Interviewer: A phenylalanine on a target loop lies between the binder's first and third helices. What are we looking at?

The target is NAD kinase from Rhodopirellula baltica: MSRSRFRGRITGWYLMASSSGEKLDWCGCGRPPRIVVLGAPDKLNVSSAWKRLRPTIQSHAELIAADFEFTYDFSDKEVDLVIVIGGDGSILQSARQMGENQTPVLGINCGRLGFLAALSPEDFLDAWPKVCQGDFSIIRHLMLEVQLIRDDEVIAQSMALNEAAILNGPPFAILDIDLYADGELATQYRCDGLIVATPVGSTAHNLSAGGPILRRQLQAIVISPISPHTLTYRPLVDSADTRLELAVTEPNESTSIVVDGRILGQLKSGDRVRVHRAPVSFEMLRVPGQNDYRTLREKLGWSGRLALRQL

The starting minibinder is: NEKAKREFLILLTYRVARGVFLLQVAGVRDGRLPREFIDRLIEENRDEFEDLGFTEEEIEAFRRELYRRFAPQ

Predicted structure:
């Protein structure tokens, strides 16, 4: 039975009344929920939003840290909720920072709405009392584990919320990439790069490469070539449980595996990049009434607006 | 130093590929906009180019390669 979302119910939590007001006991142990706030450094709109939101946040929760350097160590302390003030890039950074210690995230965007950071400060203020009463759901988003294999050893690994990508920098060269799916050669690409994306990541680099948008609930991945050199190469959608290996036949000195926009490593001849479902998921707290299609319309210009506002 | 420079160019290439192709998905038909995006990206990162020791010749060579690959005439 899938447990990817709670719908307006408290499981293991209950409200504990006090003389100073109502506090939600999210863990069922008689203490307020412990919250970490994250945001990008040196951003006026982030600091302004934090000042505005802090009293409301603290009225129902214990603030463990307000971290505007992305340095908080999640391995040492019990945290019930992470509030990220910022755009999708900050959400992505929080997933990286939490690593194996994923904690539910609530994103608050002070600028243009993102695909992940879809609440304004006003939306948050309206929703927070309801969240404190257990009126929310948790959405678990697929993450990928990406491993660079050299001489039969894992020499680097990372988790991806958006995508793993193979590409060159200068000197630019056409890539020949073998894709293996569950041990069988599935296809061979000749392209500028190759993207393996999650449903969350389907609206990131995958979209720019012409790959389809995947609904977040879909347990699938998409493999999209960047600028393929024949029209016979199409994006491929496969099960999230498929185990992929990628091999570049003649990598050059710039050929790299990039995970969520960060270099995992340089590829050498004989290397394999292994991609499969990660053992952990990225968890987001969803408030009632959120409209995923509003963000899609605004970001993709489906309402007829220019996408340049996103650049 | 050479490794850091290479990695920086790879990350900028990743960002160029994403941004230019997003313009294409959005149906932008102004052929100047992909090159303007590349130019803006380079100028926004001018400090990092300088900190890593790129010469102006190297930056311009990279700009021309980005144009050729992602924003042809």
């Amino acid at each position: 039975m899938s447990r990817s979302r709670f719908r307006g119910r408290i499981t293991g939590w209950y409200l504990m009344a006090s003389s100073s007001g109502e506090k939600l006991d999210w863990c069922g142990c008689g203490r307020p929920p412990r919250i970490v706030v994250l945001g990008a450094p040196d951003k006026l709109n982030v600091s302004s939003a934090w000042k505005r939101l802090r009293p409301t946040i603290q009225s129902h929760a214990e603030l463990i840290a307000a971290d505007f350097e992305f340095t908080y160590d999640f391995s040492d302390k019990e945290v019930d909720l992470v509030i990220v003030i910022g755009g999708d890039g900050s959400i992505l950074q929080s997933a990286r920072q939490m690593g194996e210690n994923q904690t539910p995230v609530l994103g608050i965007n002070c600028g243009r709405l993102g695909f992940l950071a879809a609440l304004s400060p006003e939306d948050f203020l309206d929703a927070w009392p309801k969240v404190c009463q257990g009126d929310f759901s948790i959405i678990r988003h697929l993450m990928l584990e990406v491993q660079l294999i050299r001489d039969d050893e894992v020499i680097a690994q990372s988790m991806a919320l958006n995508e793993a990508a193979i590409l060159n920098g200068p000197p630019f060269a056409i890539l020949d990439i073998d894709l293996y799916a569950d041990g069988e050669l599935a296809t061979q690409y000749r392209c500028d790069g190759l993207i393996v994306a999650t449903p969350v990541g389907s609206t990131a680099h995958n979209l720019s490469a012409g790959g389809p948008i995947l609904r977040r609930q879909l347990q699938a991945i998409v493999i999209s070539p960047i600028s393929p050199h024949t029209l016979t190469y199409r994006p491929l959608v496969d099960s999230a449980d498929t185990r992929l290996e990628l091999a570049v036949t003649e990598p050059n000195e710039s050929t790299s595996i990039v995970v969520d926009g960060r270099i995992l490593g340089q590829l050498k001849s004989g290397d394999r990049v292994r991609v499969h479902r990660a053992p952990v998921s990225f968890e987001m707290l969803r408030v009632p009434g959120q409209n995923d299609y509003r963000t899609l319309r605004e970001k993709l210009g489906w309402s007829g607006r220019l996408a340049l506002r996103q650049l | 130093n050479e490794k850091a420079k290479r990695e920086f160019l790879i990350l900028l290439t990743y960002r160029v590929a994403r941004g230019v192709f997003l313009l294409q998905v959005a149906g932008v038909r102004d052929g100047r906009l992909p090159r303007e995006f590349i130019d803006r990206l380079i100028e926004e990162n001018r400090d990092e180019f300088e900190d890593l020791g790129f010469t102006e010749e190297e930056i311009e060579a990279f700009r021309r390669e980005l144009y050729r690959r992602f924003a042809p005439q």

Designer: That is the target's Phe172. All structures and binding effects here are computed, with no experimental measurements behind them.

Interviewer: Take the binder mutations Tyr14→Gln/Arg40→Met/Leu66→Phe.

Designer: Tyr14 hydrogen-bonds to target Glu163 and rests against Leu167, His205, Val258 and Gly261. Arg40 bonds to the target's Leu311 backbone, and Leu66 touches Phe172. Computed binding goes down. No reliable pose emerges, and the mutations' effects cannot be separated here.

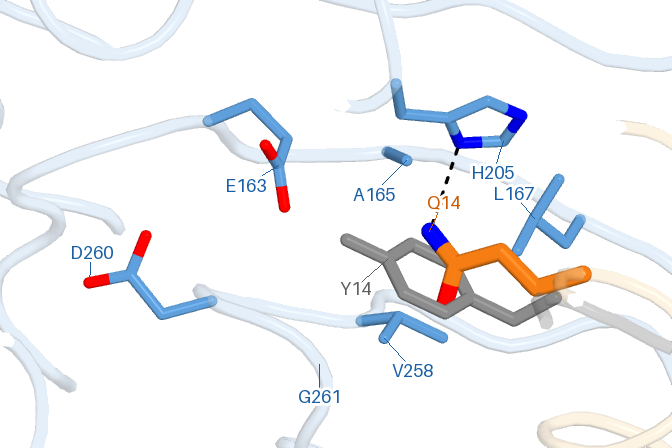
Tyr14→Gln near Glu163, Leu167 and Val258, with the old side chain gray, the new one orange and target residues blue. Here and below, any dashes link polar atoms that lie close in one sampled model; only those that persist from model to model count as bonds in the text.

Interviewer: What about Leu33→Trp?

Designer: This binder loop residue touches target Leu308. The mutation is predicted to weaken binding. The placement becomes uncertain, perhaps because the indole is too bulky there.

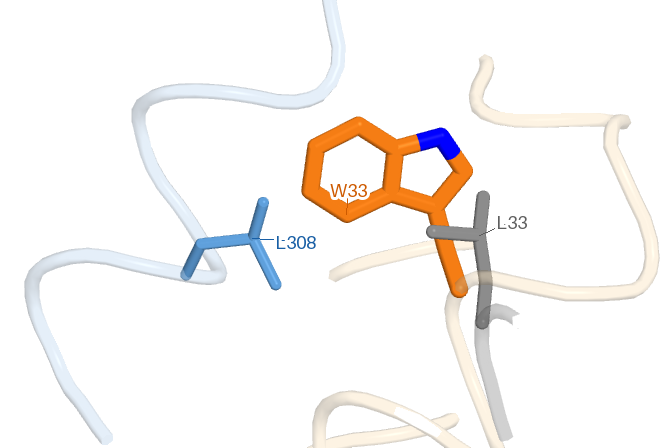
Leu33→Trp beside target Leu308.

Interviewer: And Ile10→Val/Gly19→Met/Phe62→Ile/Glu65→Met?

Designer: Ile10 lies against target Ser254, Ser256 and Ile263, Gly19 grazes Leu311, Phe62 meets Pro170, and Glu65 meets Phe172. Predicted binding is essentially unchanged, so we keep the starting design. Val10 retains its partners and Met65 reaches Pro170 and Pro171, while Met19 and Ile62 make no lasting contact and Arg40 loses its hydrogen bond. Gains and losses may cancel.

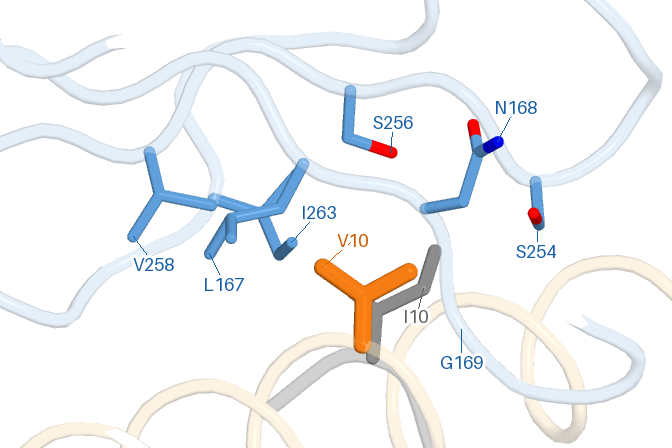
Ile10→Val near target Ser254, Ser256 and Ile263.

Interviewer: How does Glu7→Leu fare?

Designer: Glu7, on the binder's first helix, leans on target Ile263. Predicted affinity is lower, with no dependable pose. Leucine might seem a natural partner for isoleucine, so the contacts don't explain this.

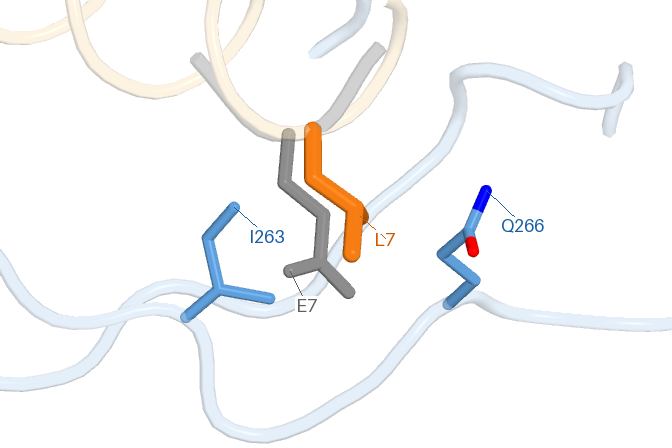
Glu7→Leu near target Ile263 and Gln266.

Interviewer: Consider Leu11→Phe/Phe21→Leu/Leu66→Met.

Designer: Leu11 touches target Arg262 and Ile263, Phe21 covers Ser208, Ala209 and Ile226, and Leu66 meets Phe172. This is a predicted loss, and the binder's position is unresolved. All remain hydrophobic, so shape may matter, though no single mutation can be blamed.

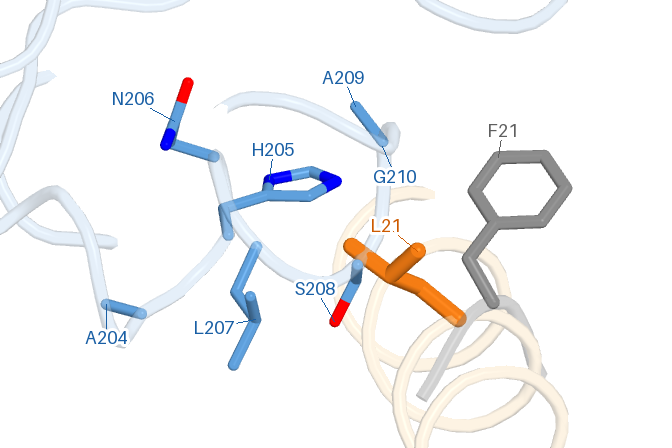
Phe21→Leu, overlaid on the earlier pose near target Leu207, Ser208 and Ala209.

Interviewer: What does Tyr14→Gln do alone?

Designer: It replaces the ring that lies on target Leu167 and Val258 and bonds to Glu163. Predicted binding is reduced, without a trustworthy pose. Glutamine can hydrogen-bond, but probably cannot match tyrosine's reach and flat packing surface.

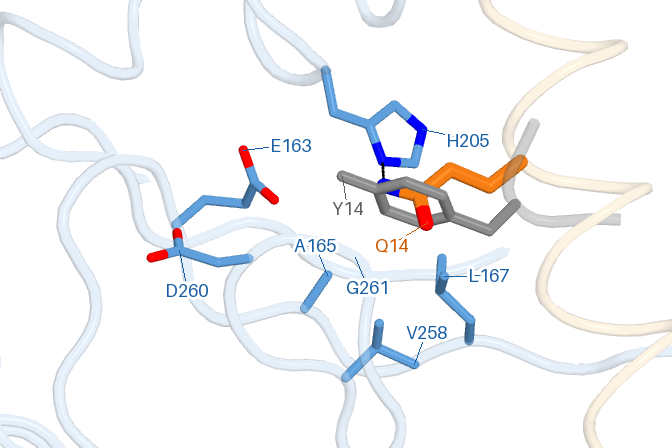
Tyr14→Gln among target Glu163, Leu167, His205 and Val258.

Interviewer: Then Lys5→Arg/Glu7→Asp/Gln24→Arg/Thr55→Ser?

Designer: Of these, only Glu7 steadily touches the target, at Ile263. Computed binding goes up, and this variant becomes the current lead. Asp7 still meets Ile263, the others make no steady contact, and binder Leu23 leaves target Leu308. Nothing there accounts for the gain.

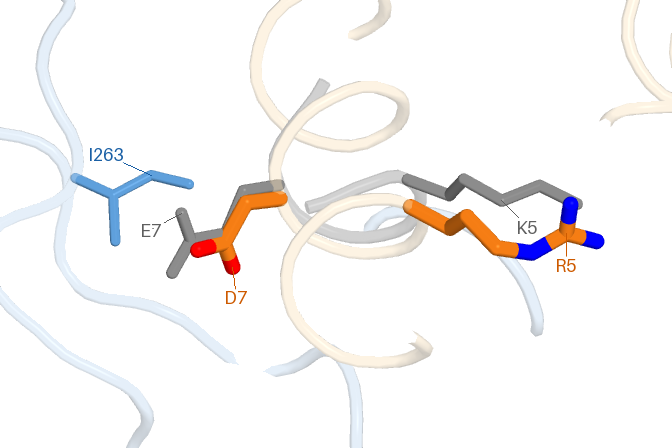
Glu7→Asp and Lys5→Arg, with target Ile263.

Interviewer: What happens with Arg6→Lys/Leu9→Thr/Ile10→Gln/Tyr14→Phe?

Designer: All sit on the first helix. Arg6 bonds to the target's Glu253 backbone, Leu9 touches Pro170, Ile10 meets Ser254, Ser256 and Ile263, and Tyr14 bonds to Glu163. Predicted affinity is far lower, and no convincing complex forms. Removing the tyrosine hydroxyl while making two hydrophobic contacts polar plausibly undermines this face.

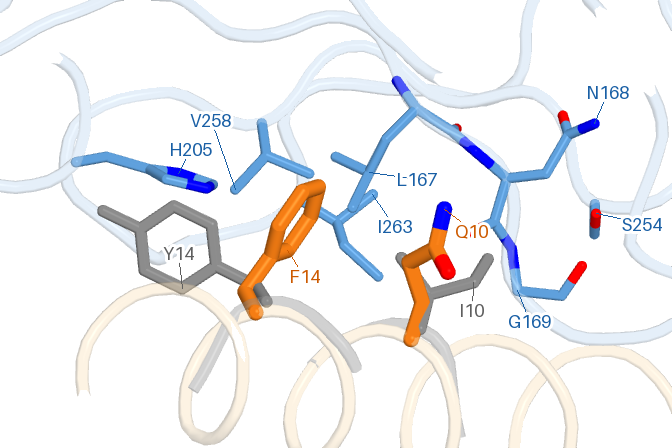
Tyr14→Phe and Ile10→Gln, overlaid on the earlier pose near target Leu167, Val258 and Ile263.

Interviewer: And Asp30→Ser?

Designer: Asp30 sits in a binder loop, with no stable target contact. Predicted binding is improved, so Ser30 joins the current lead. It makes no stable contact either, and binder Leu11 loses target Arg262. An indirect effect through loop shape or charge is possible.

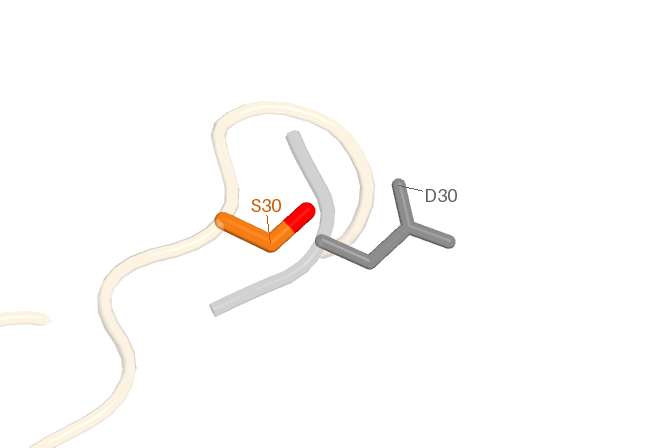
Asp30→Ser, with no target residue close enough to draw.

Interviewer: How about Asp7→Glu/Leu9→Asp/Glu65→Arg?

Designer: The original residues touch target Ile263, Pro170 and Phe172, respectively. The result is a large predicted loss, with no settled pose. A carboxylate against the nonpolar Pro170 could be costly, but that mutation isn't isolated.

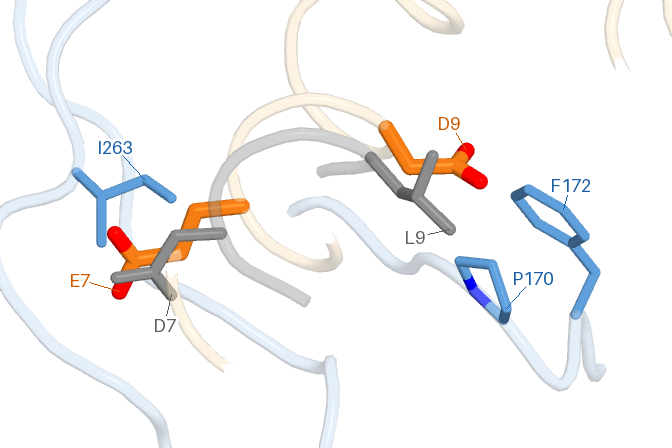
Leu9→Asp and Asp7→Glu, with target Pro170, Phe172 and Ile263.

Interviewer: Take Ile10→Gln/Tyr14→Pro/Glu65→Lys/Arg69→Pro.

Designer: Ile10 and Tyr14 lie across the target's strands. Glu65 and Arg69 touch Phe172, and Arg69 forms a salt bridge with target Asp192. Computed binding goes down sharply, leaving no credible placement. Prolines lack a backbone NH, so they likely disrupt both helices as well as removing contacts.

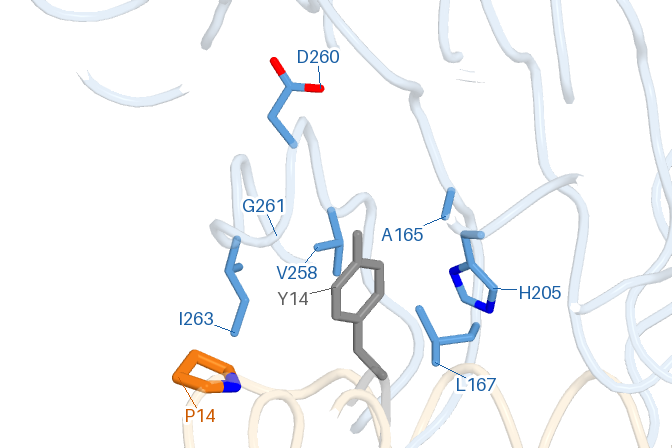
Tyr14→Pro, overlaid on the earlier pose near target Leu167, His205 and Val258.

Interviewer: What of Glu48→Arg/Glu50→Arg/Pro72→Arg?

Designer: The glutamates are on the second helix and the proline is near the C-terminus, none in steady contact with the target. The variant is predicted to strengthen binding greatly and becomes the current lead. The arginines make no steady contact, but the pose shifts. Tyr14 gains packing against target Glu163 and Ala165, and Leu11 regains Arg262. Tyr14 and Arg18 leave His205, and Arg18 loses its backbone bond with Ser208. Added positive charge may favor this placement, though the contacts don't show how.

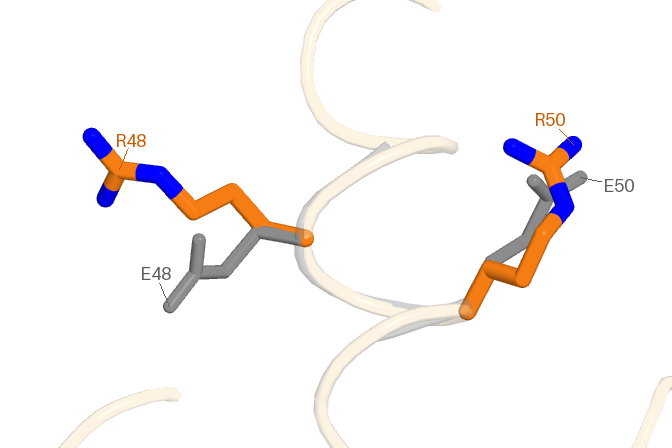
Glu48→Arg and Glu50→Arg, with the old binder overlaid on the new pose and no target residue nearby.

Interviewer: And Phe70→Leu?

Designer: In the current lead, this third-helix ring rests on target Asp192 and Ile226. Predicted binding is greatly reduced. Leu70 holds neither, and the binder moves. Tyr14 returns to His205 and new contacts form with Leu207 and Ser208, while Ile10 loses Ser256, Leu11 loses Arg262 and Thr13 loses Leu167. The larger ring probably helps seat the whole binder.

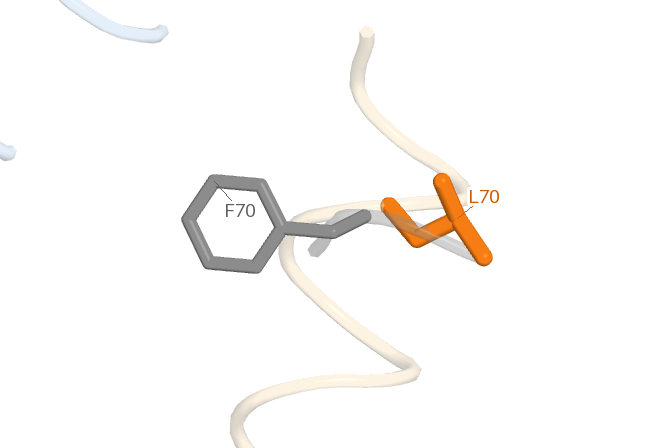
Phe70→Leu, with the old binder overlaid on the new pose and no target residue close enough to draw.

Interviewer: What about Ile10→Val by itself?

Designer: Ile10 still touches target Ser254, Ser256 and Ile263. Predicted affinity is about level, and the current lead keeps isoleucine. Valine drops Ser256, while binder Ala26 picks up target Leu207. Either branched hydrophobic side chain seems adequate.

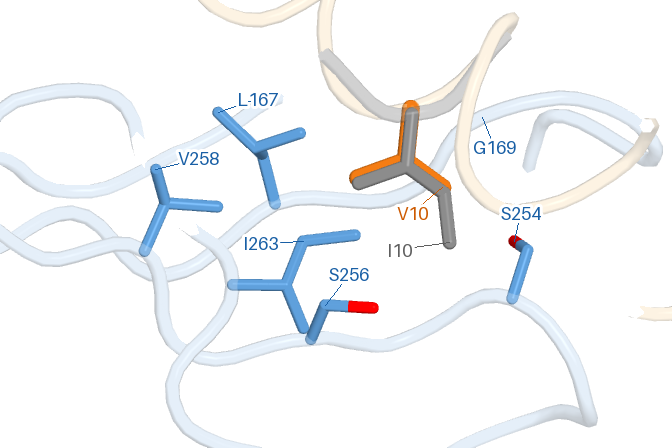
Ile10→Val near target Ser254, Ser256 and Ile263.

Interviewer: Consider Asp7→Glu/Arg29→Lys/Leu33→Phe.

Designer: Asp7 touches target Ile263, while the two loop residues now lack steady contacts. Predicted affinity is much lower. Glu7 keeps Ile263 and the loop pair stays unengaged, yet the pose moves. Tyr14 trades its packing on Glu163 and Ala165 for His205, Thr13 leaves Leu167, and Phe21 meets Leu207 and Ser208. This resembles the Phe70→Leu shift and may be a poorer seating, but its cause is unclear.

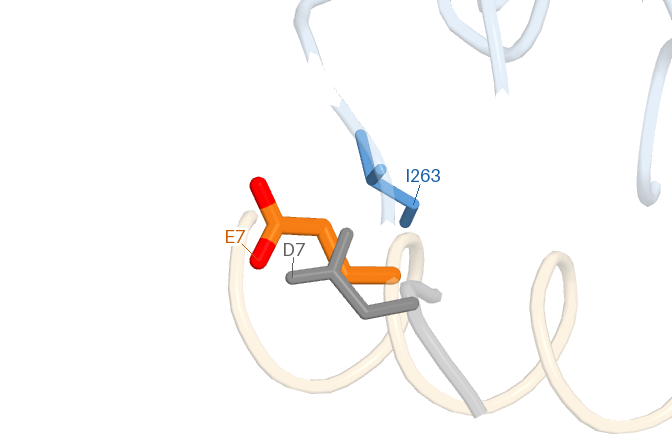
Asp7→Glu beside target Ile263.

Interviewer: And Arg6→Asn/Asp7→Trp/Arg24→Phe?

Designer: Arg6 touches target Ser254 and Asp7 touches Ile263. Arg24 now hydrogen-bonds to Ser224 and the backbones of Pro225 and Tyr233. Computed binding goes down steeply, and no pose is well supported. Phenylalanine cannot make those bonds, although the other mutations may contribute.

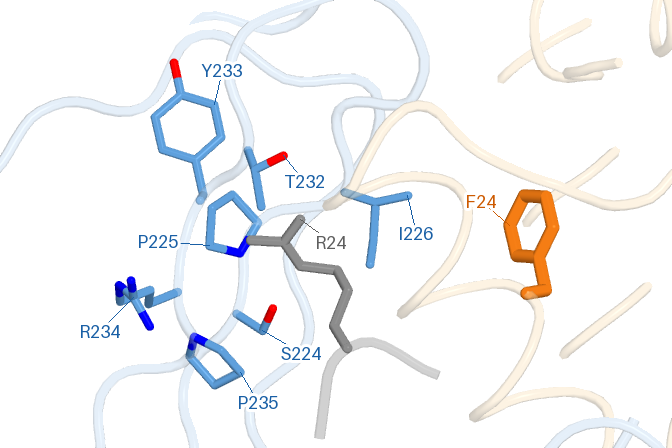
Arg24→Phe, overlaid on the earlier pose near target Ser224, Pro225 and Tyr233.

Interviewer: Which design is best overall?

Designer: The one carrying Lys5→Arg/Glu7→Asp/Gln24→Arg/Asp30→Ser/Glu48→Arg/Glu50→Arg/Thr55→Ser/Pro72→Arg. Its predicted binding is far stronger than the starting design's, with a confidently modelled interface.

Its sequence is: NEKARRDFLILLTYRVARGVFLLRVAGVRSGRLPREFIDRLIEENRDRFRDLGFSEEEIEAFRRELYRRFARQ

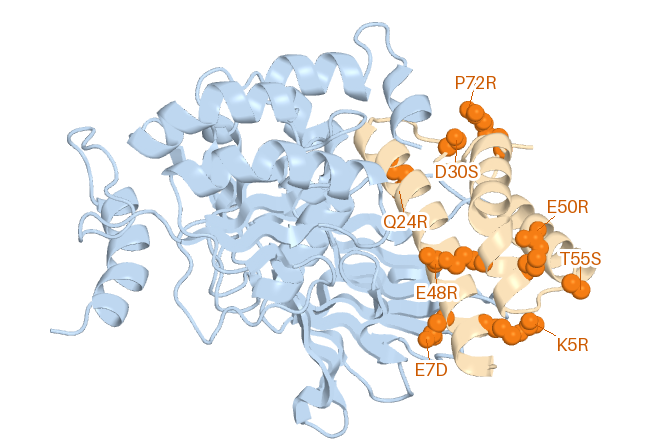
The final complex, with the target pale blue, the binder pale orange and mutated side chains as orange spheres.

Interviewer: So what does this target want from a binder?

Designer: The predictions favor a hydrophobic first-helix face with well-placed polar groups. Tyr14 packs over the target's strands and bonds to Glu163, which also pairs with binder Arg18. Position 10 takes isoleucine or valine, Leu9 and Leu11 meet target Pro170 and Ile263, and position 7 stays acidic. Phe21 sits among target Ile195, Ala197, Val222 and Ile226, with Arg24 supplying hydrogen bonds nearby.

On the third helix, they favor Phe70's ring against Asp192 and Ile226, and Arg69's salt bridge to Asp192. Arg69, Phe62 and Glu65 join Thr13 around target Phe172. Away from the interface, less negative charge accompanies predicted gains.

Avoid replacing the rings at 14 and 70 with smaller side chains, or putting leucine at 7. From combined mutations, and so less certainly, also avoid helix prolines and polar residues at 9 and 10.